The starting design is an antibody Fv that sits against a helical stretch of its target, the replication protein A OB domain-containing protein from Cloeon dipterum. All structures here are predicted, and every change in binding comes from a computational assessment of them rather than from measurement.

Target: MDILCVRTLGENLKSLVGRNVVLMGFVQSVHSSNSSINLRTTDQIIVNVTFPDSLPDAPTGYIQVWGSVENQCTVNAEDYWQFTSEQPFDEKSYNGAVQAMTSLKDYIHSPQS

Starting design: VH: QVQLVQSGAEVKKPGSSVKVSCKASGGSIKYMLISWVRQAPGQGLEWMGWILAIDDLFNYAQKFQGRVIITADESSNTAYMELNSLKSEDTAVYYCAKHSLFGEDDDDDDLQLTLDIWGQGTMVTVSS VL: DIVLTQTPLSLPVSLGDQASISCRSSQSLLGLFLFDNLHWYLQKPGQSPKLLIYKASSRASGVPDRFSGSGSGTDFTLKISRVEAEDLGVYFCSQDNLVYPPTFGAGTKLELK

This is the structural model for those sequences.
Amino acid sequence: MDILCVRTLGENLKSLVGRNVVLMGFVQSVHSSNSSINLRTTDQIIVNVTFPDSLPDAPTGYIQVWGSVENQCTVNAEDYWQFTSEQPFDEKSYNGAVQAMTSLKDYIHSPQS
Amino acid sequence: QVQLVQSGAEVKKPGSSVKVSCKASGGSIKYMLISWVRQAPGQGLEWMGWILAIDDLFNYAQKFQGRVIITADESSNTAYMELNSLKSEDTAVYYCAKHSLFGEDDDDDDLQLTLDIWGQGTMVTVSS
Amino acid sequence: DIVLTQTPLSLPVSLGDQASISCRSSQSLLGLFLFDNLHWYLQKPGQSPKLLIYKASSRASGVPDRFSGSGSGTDFTLKISRVEAEDLGVYFCSQDNLVYPPTFGAGTKLELK
């Protein structure tokens, strides 16, 4: 397991169970205790994100979470970062960049046959 | 050593199109993340878009959406940038540039994409 | 988009002077990454840009140690301890992060008095 998180999309979570990930999404709902949320990932997967303690304020909008993948629809997060910009978040551009970087990293580290 | 060599200067009329080529050597264009960046005379740099041919992925800056087409041809090892409906303010030097990962190793999840290999630039002049 | 504001836009110097160029971001670059994704390029007359500094303070290969970058969050500085003739040209700061498209500062022209 890496010391740092791997940046990924919601569709890849099932292959990353037990790994630490960075995941971006829109806060769809917050449970009343502020200790878990439903996050709609930038690629439209609904993921339950749990936190070890109740958050002091309920997160809103687009957030980035760091955590371990419990299963294909659950991430146990350590922390989050809230996107704060006047410009709309461009999910399509974000998803393309993440896929491109993933492909480049895989190509650089993979044997060619 | 990766190198990017661009097509020569062009003079175009308003309303026409230009297609600039960017031929790679020292690696396959299919596996390169290539951006196009332009620079109007005496001005700064403006990112236009990128392509990664292996995944058929591309993205355009909002300003150029609908006017720019970025493609790559594996057989000629060449990327292309086509800009349509040219205006005088499109007069600029157009660069292709390859993104590279800095600080990367097998355990490094820190993706830092910077433009470290640049083509020589292609002057496109739009005048009547 | 993240706006990068460079000051000064023109910096007249004598050879051997120290030079200092500022780049200010419209929002903190620290957040999406655990580091500042601010980079510096030099474009010498008639040439394409060349990378000098990445991640605010790391020198690219072959860049002399008279170049140093510093700063964090929103305020960044490039310093040249002793300007040489080969250092003349236009300096750009840039940012790239997965939320916004890459953007560049307007440039600072380092030129002889």

Binder residues carry H: or L: for the heavy or light chain, numbered sequentially along each; residues without a prefix are the target's. The heavy chain covers the helical segment from S93 to I108, setting hydrophobic side chains against A100, M101 and L104. The light chain reaches W81 and the loop from F83 to F89.

## Variant 1

The mutations are D to Q at position H:55, N to T at H:59 and D to I at H:109. This variant is expected to be a weaker binder than the start. H:Q55 keeps the hydrogen bond to S103, but H:T59 loses the one to S93, and isoleucine cannot replace the salt bridge from H:D109 to K105. Those polar losses probably contribute.

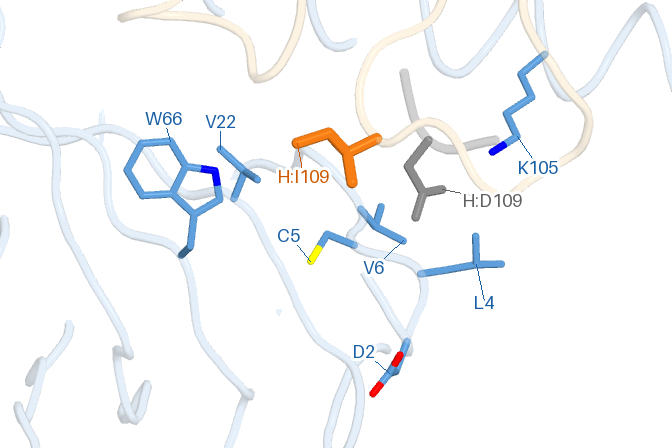
D to I at H:109, with the old side chain gray, the new one orange and target residues, including C5, V6 and K105, blue. In every panel, a dashed line is a polar contact in that particular model; the text follows the consensus of the predictions, so the two can differ.

## Variant 2

With L to F at position H:101, G to I at L:31 and L to R at L:32, a much weaker binder is expected. Originally H:L101 touches I108 and L:L32 lies against W81. The variant cannot be placed reliably, so contacts cannot tell us whether added bulk or charge is responsible.

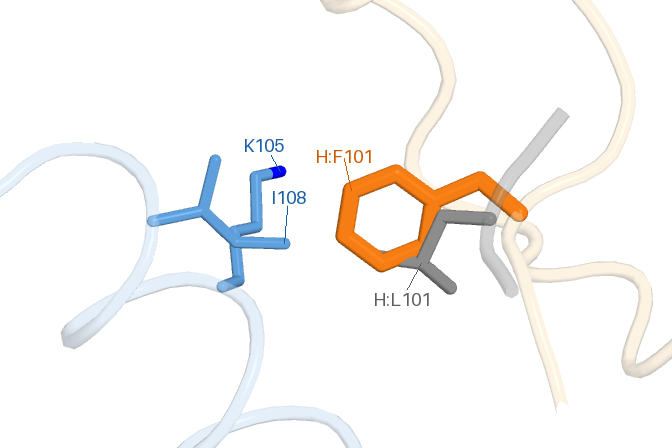
L to F at H:101 near K105 and I108, with the variant laid onto the earlier pose.

## Variant 3

Combining L to Y at position H:33, L to G at H:57 and D to T at H:106 is expected to give a far weaker binder. Glycine gives up Q99 and A100, and threonine drops the hydrogen bond to target H109. The pose shifts, with H:Y33 meeting A97 and A100 instead of L104, perhaps because the ring needs more room.

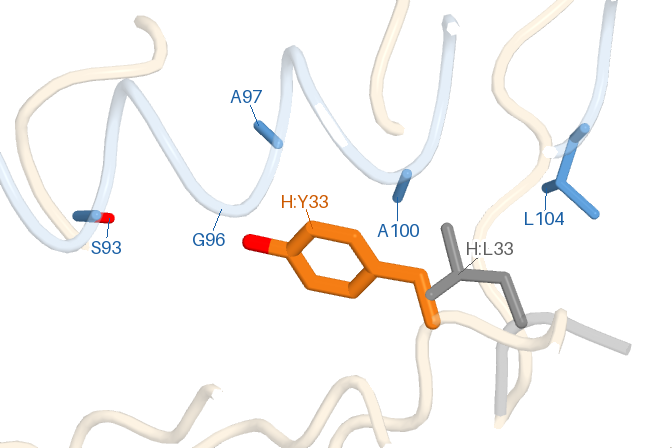
L to Y at H:33, beside A97, A100 and L104.

## Variant 4

This variant has Y to W at position H:31, D to S at H:55 and Y to F at L:100, and is expected to be a weaker binder. Both heavy-chain replacements keep their partners, Y107 and S103 respectively. L:F100 stays against F83 and Q87 but has no hydroxyl to bond with S85, a plausible cost.

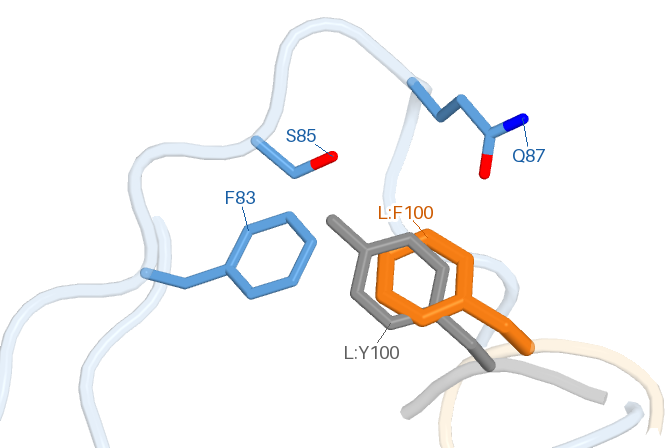
Y to F at L:100, with F83, S85 and Q87.

## Variant 5

D to S at position H:55, L to T at L:98 and Y to W at L:100 make what is expected to be a weaker binder. The S103 bond survives. However, the smaller H-bonding side chain of L:T98 keeps A97 while losing R7 and Y94, and L:W100 retains only F83. The light chain's hold seems to suffer.

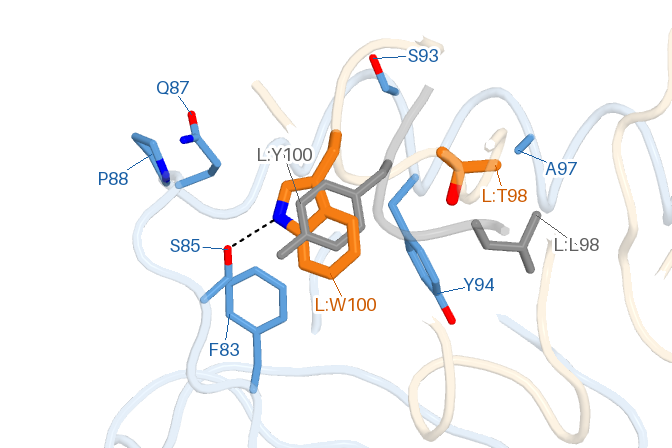
L to T at L:98 and Y to W at L:100, among F83, S85, Y94 and A97.

## Variant 6

Here L to R at position H:52 joins E to L at H:104 and L to I at H:111. A weaker binder is expected. Yet H:R52 bonds to the A100 backbone, H:L104 gains M101, K105 and I108, and H:I111 adds V98. H:D109 leaves C5, but the contacts do not really explain the result.

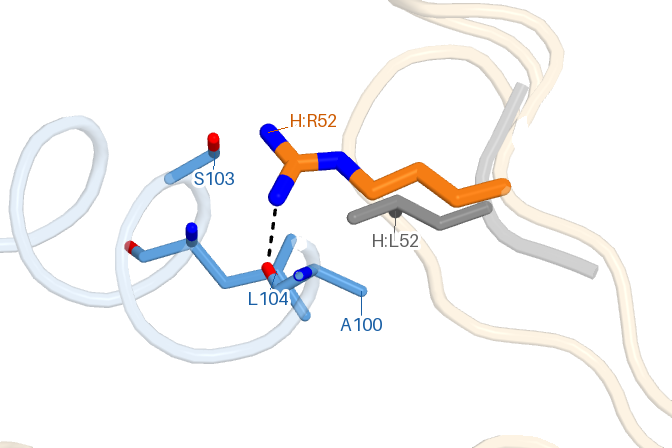
L to R at H:52, beside A100, S103 and L104.

## Variant 7

After N to L at position H:59, L to R at H:113 and L to D at L:30, the Fv is expected to be a much weaker binder. No dependable pose emerges. Leucine cannot reproduce the H:N59 hydrogen bond to S93, and arginine brings charge to where H:L113 met the nonpolar M101; either could hurt.

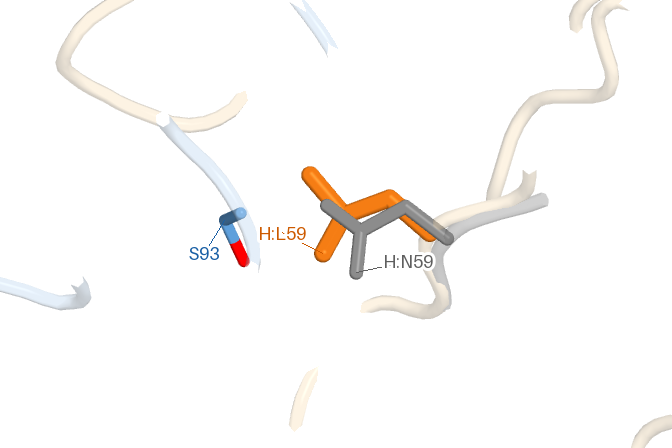
N to L at H:59 near S93, with the variant laid onto the earlier pose.

## Variant 8

The mutations D to Y at position H:55, D to T at H:109 and V to I at L:99 are expected to yield a weaker binder. The S103 hydrogen bond and K105 salt bridge disappear, while L:I99 trades F83 and F89 for Y94. A new bond from H:T109 to the C5 backbone apparently does not compensate.

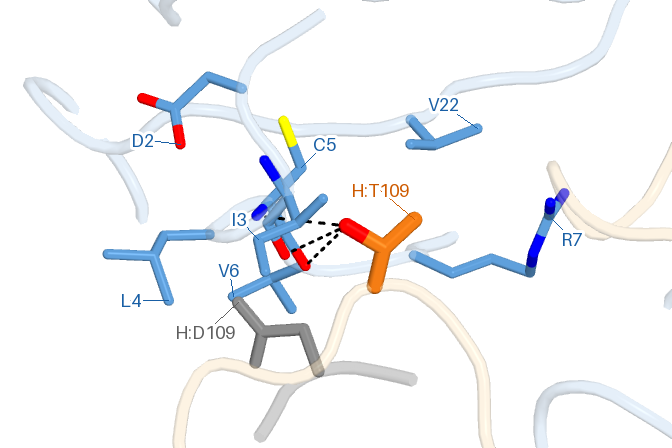
D to T at H:109, near C5, V6 and R7.

## Variant 9

This one carries K to R at position H:30, L to Y at H:111 and G to L at L:31. It is expected to be a stronger binder and replaces the start as the running best. L:L31 reaches F83, where glycine only grazed Q64 and W81, and neighbouring L:L32 exchanges R7 and W81 for F83 and Y94. H:Y111 meets K105 instead of M101, while H:R30, like the lysine, makes no lasting contact. Better cover of the target's aromatic residues may explain the gain, though no mutation is isolated.

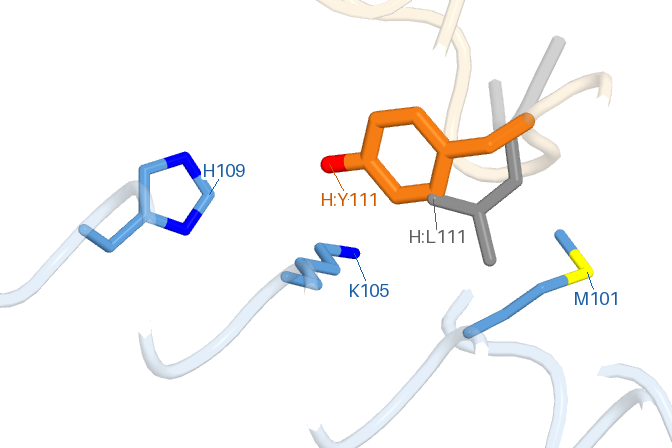
L to Y at H:111, with target M101, K105 and H109.

## Variant 10

Adding L to Y at position H:52, L to Y at H:113 and Y to F at L:100 is expected to make a weaker binder than variant 9. The pose shifts, and the new tyrosines bond to the backbone at L104 and M101. In the running best, L:Y100 hydrogen-bonds to S85 and the backbone of Q87 and P88; phenylalanine touches only F83. That loss may outweigh the gains.

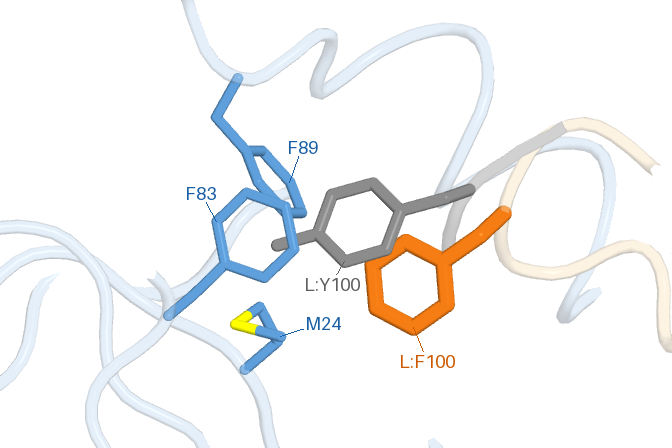
Y to F at L:100 near M24, F83 and F89, with the old binder laid onto the new pose.

## Variant 11

Now L to V at position H:33 accompanies L to Y at both H:52 and H:113, and the expectation is a far weaker binder. H:V33 only brushes L104, H:Y52 leaves it for S103, and H:Y113 loses M101. Since L:Y100 is unchanged, this suggests that packing along the helix matters in its own right.

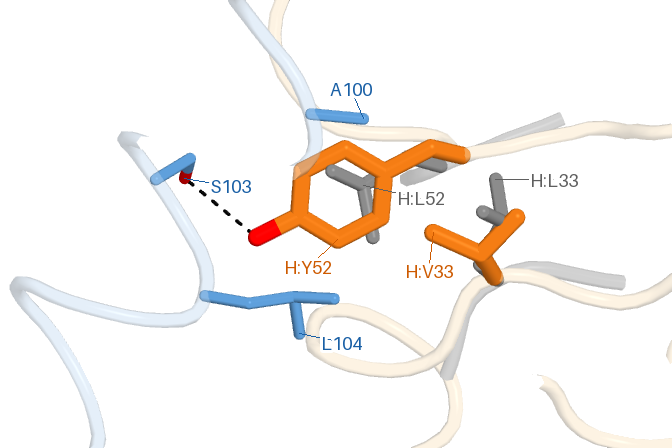
L to Y at H:52 and L to V at H:33, beside A100, S103 and L104.

## Variant 12

The mutations are L to V at position H:101, L to F at H:113 and F to Y at L:33. Expected to be a stronger binder than variant 9, this becomes the running best. H:V101 keeps L104 but releases I108, H:F113 holds M101, and L:Y33 keeps W66 without W81. The unmutated H:F102 now lies across M101, L104, K105 and I108. A smaller neighbour may make room for it, but the credit belongs to the set.

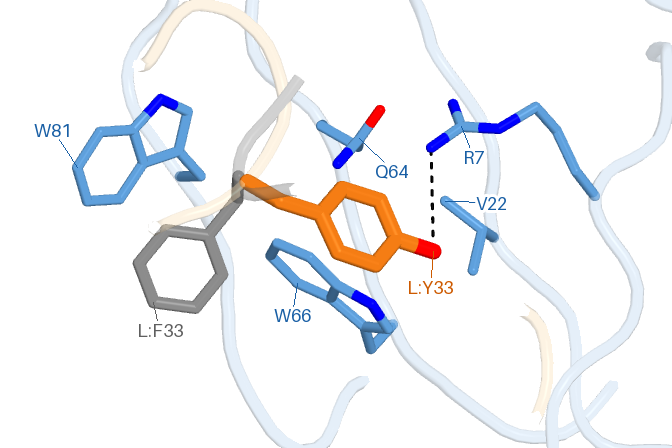
F to Y at L:33, with Q64, W66 and W81.

## Variant 13

With G to S at position H:103, F to Y at H:113 and Y to F at L:100, we expect a much weaker binder than variant 12. Position H:103 still makes no stable contact, and H:Y113 bonds to the M101 backbone. But the pose shifts: H:F102 loses M101, L104 and K105, and L:F100 sits among M24, F83, F89 and Y94 without the loop hydrogen bonds. Both losses probably count.

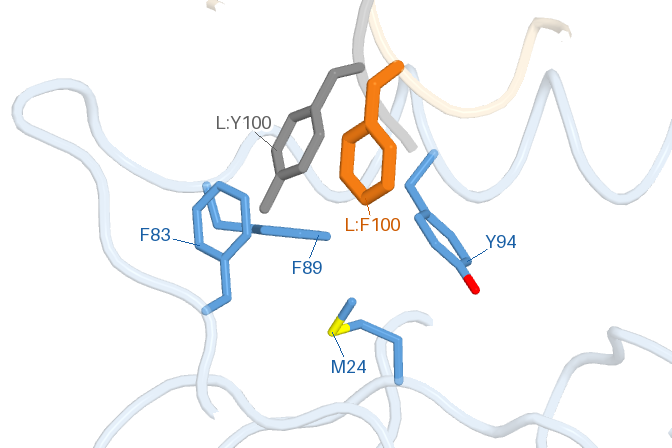
Y to F at L:100 near M24, F83, F89 and Y94, with the old binder laid onto the new pose.

## Variant 14

Y to W at position H:31, L to V at H:33 and Q to N at L:27 are expected to produce a far weaker binder. The heavy-chain contacts change little. The shorter L:N27 bonds to Q87 instead of S85 and the E86 backbone, while L:L31 loses its backbone bond to W81 and L:L32 leaves F83. This suggests a less well seated CDR-L1.

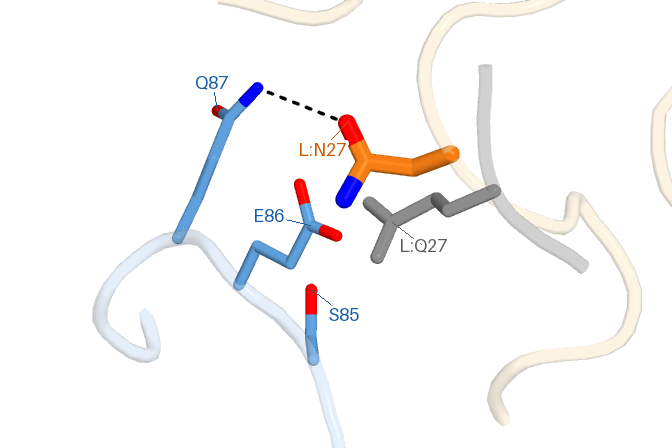
Q to N at L:27, beside S85, E86 and Q87.

## Variant 15

This variant combines L to I at position H:57, F to G at H:113 and Y to F at L:100. It is expected to be a much weaker binder. H:I57 preserves the contacts with Q99 and A100, but glycine abandons M101 and L:F100 keeps only F83 in a shifted pose. Those losses are the likelier causes.

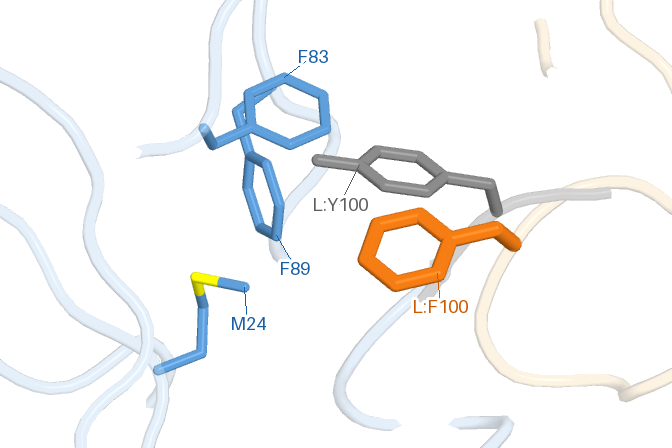
Y to F at L:100 beside M24, F83 and F89, with the old binder laid onto the new pose.

## Variant 16

From Y to I at position H:31, F to A at H:102 and Y to F at L:100 comes what is expected to be a weaker binder. Alanine loses the broad helix contact of H:F102, and the Fv docks differently: H:I31 meets F89 and Y94, while the L:F100 backbone bonds to Y107. The replaced side chains may have helped set the orientation.

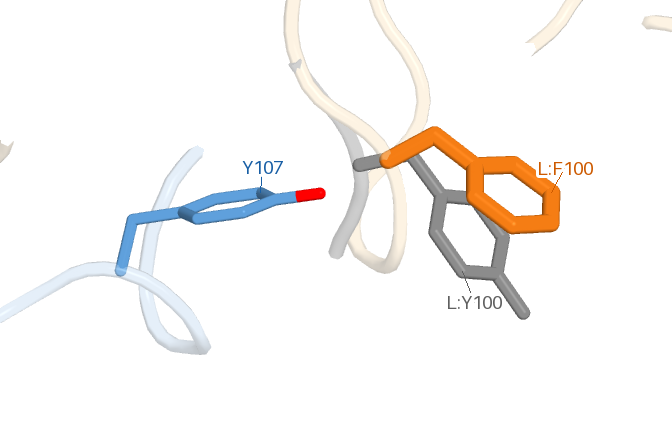
Y to F at L:100 near Y107, with the old binder laid onto the new pose.

## What the predictions favor

The best design overall is variant 12, which includes the mutations of variant 9 and is expected to be a stronger binder than the start.

Final design: VH: QVQLVQSGAEVKKPGSSVKVSCKASGGSIRYMLISWVRQAPGQGLEWMGWILAIDDLFNYAQKFQGRVIITADESSNTAYMELNSLKSEDTAVYYCAKHSVFGEDDDDDDYQFTLDIWGQGTMVTVSS VL: DIVLTQTPLSLPVSLGDQASISCRSSQSLLLLYLFDNLHWYLQKPGQSPKLLIYKASSRASGVPDRFSGSGSGTDFTLKISRVEAEDLGVYFCSQDNLVYPPTFGAGTKLELK

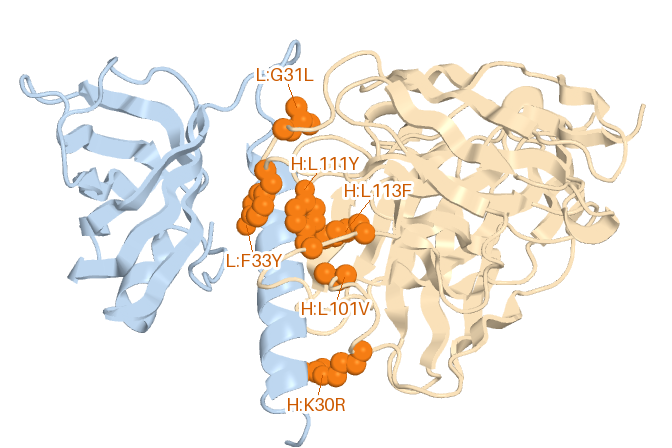
The whole final complex, with the target pale blue, the binder pale orange and side chains that differ from the start as orange spheres.

Because mutations always come in groups, preferences at single positions are inferences. Along the helix, the predictions favor hydrophobic side chains: H:W50, H:L52 and H:L57 around A100, H:V101 and H:F102 on L104, H:Y31 on Y107, and H:F113 on M101, which H:Y111 also contacts in the final pose. Polar H:D55 and H:N59 supply hydrogen bonds to S103 and S93.

On the light chain, they favor aliphatic residues at L:31, L:32 and L:99 around F83, leucine at L:98 against Y94 and A97, and L:Q27 and L:Y100 bonding to the loop from S85 to P88.

They disfavor replacing L:Y100, even with another aromatic, and putting tyrosine, arginine or glycine at H:113; every variant that does so is predicted to bind more weakly. The same holds for variants that enlarge H:L52 or strip back H:L57 or H:F102. New hydrogen bonds seem a poor trade when they come with disturbed helix packing or a looser hold on the loop.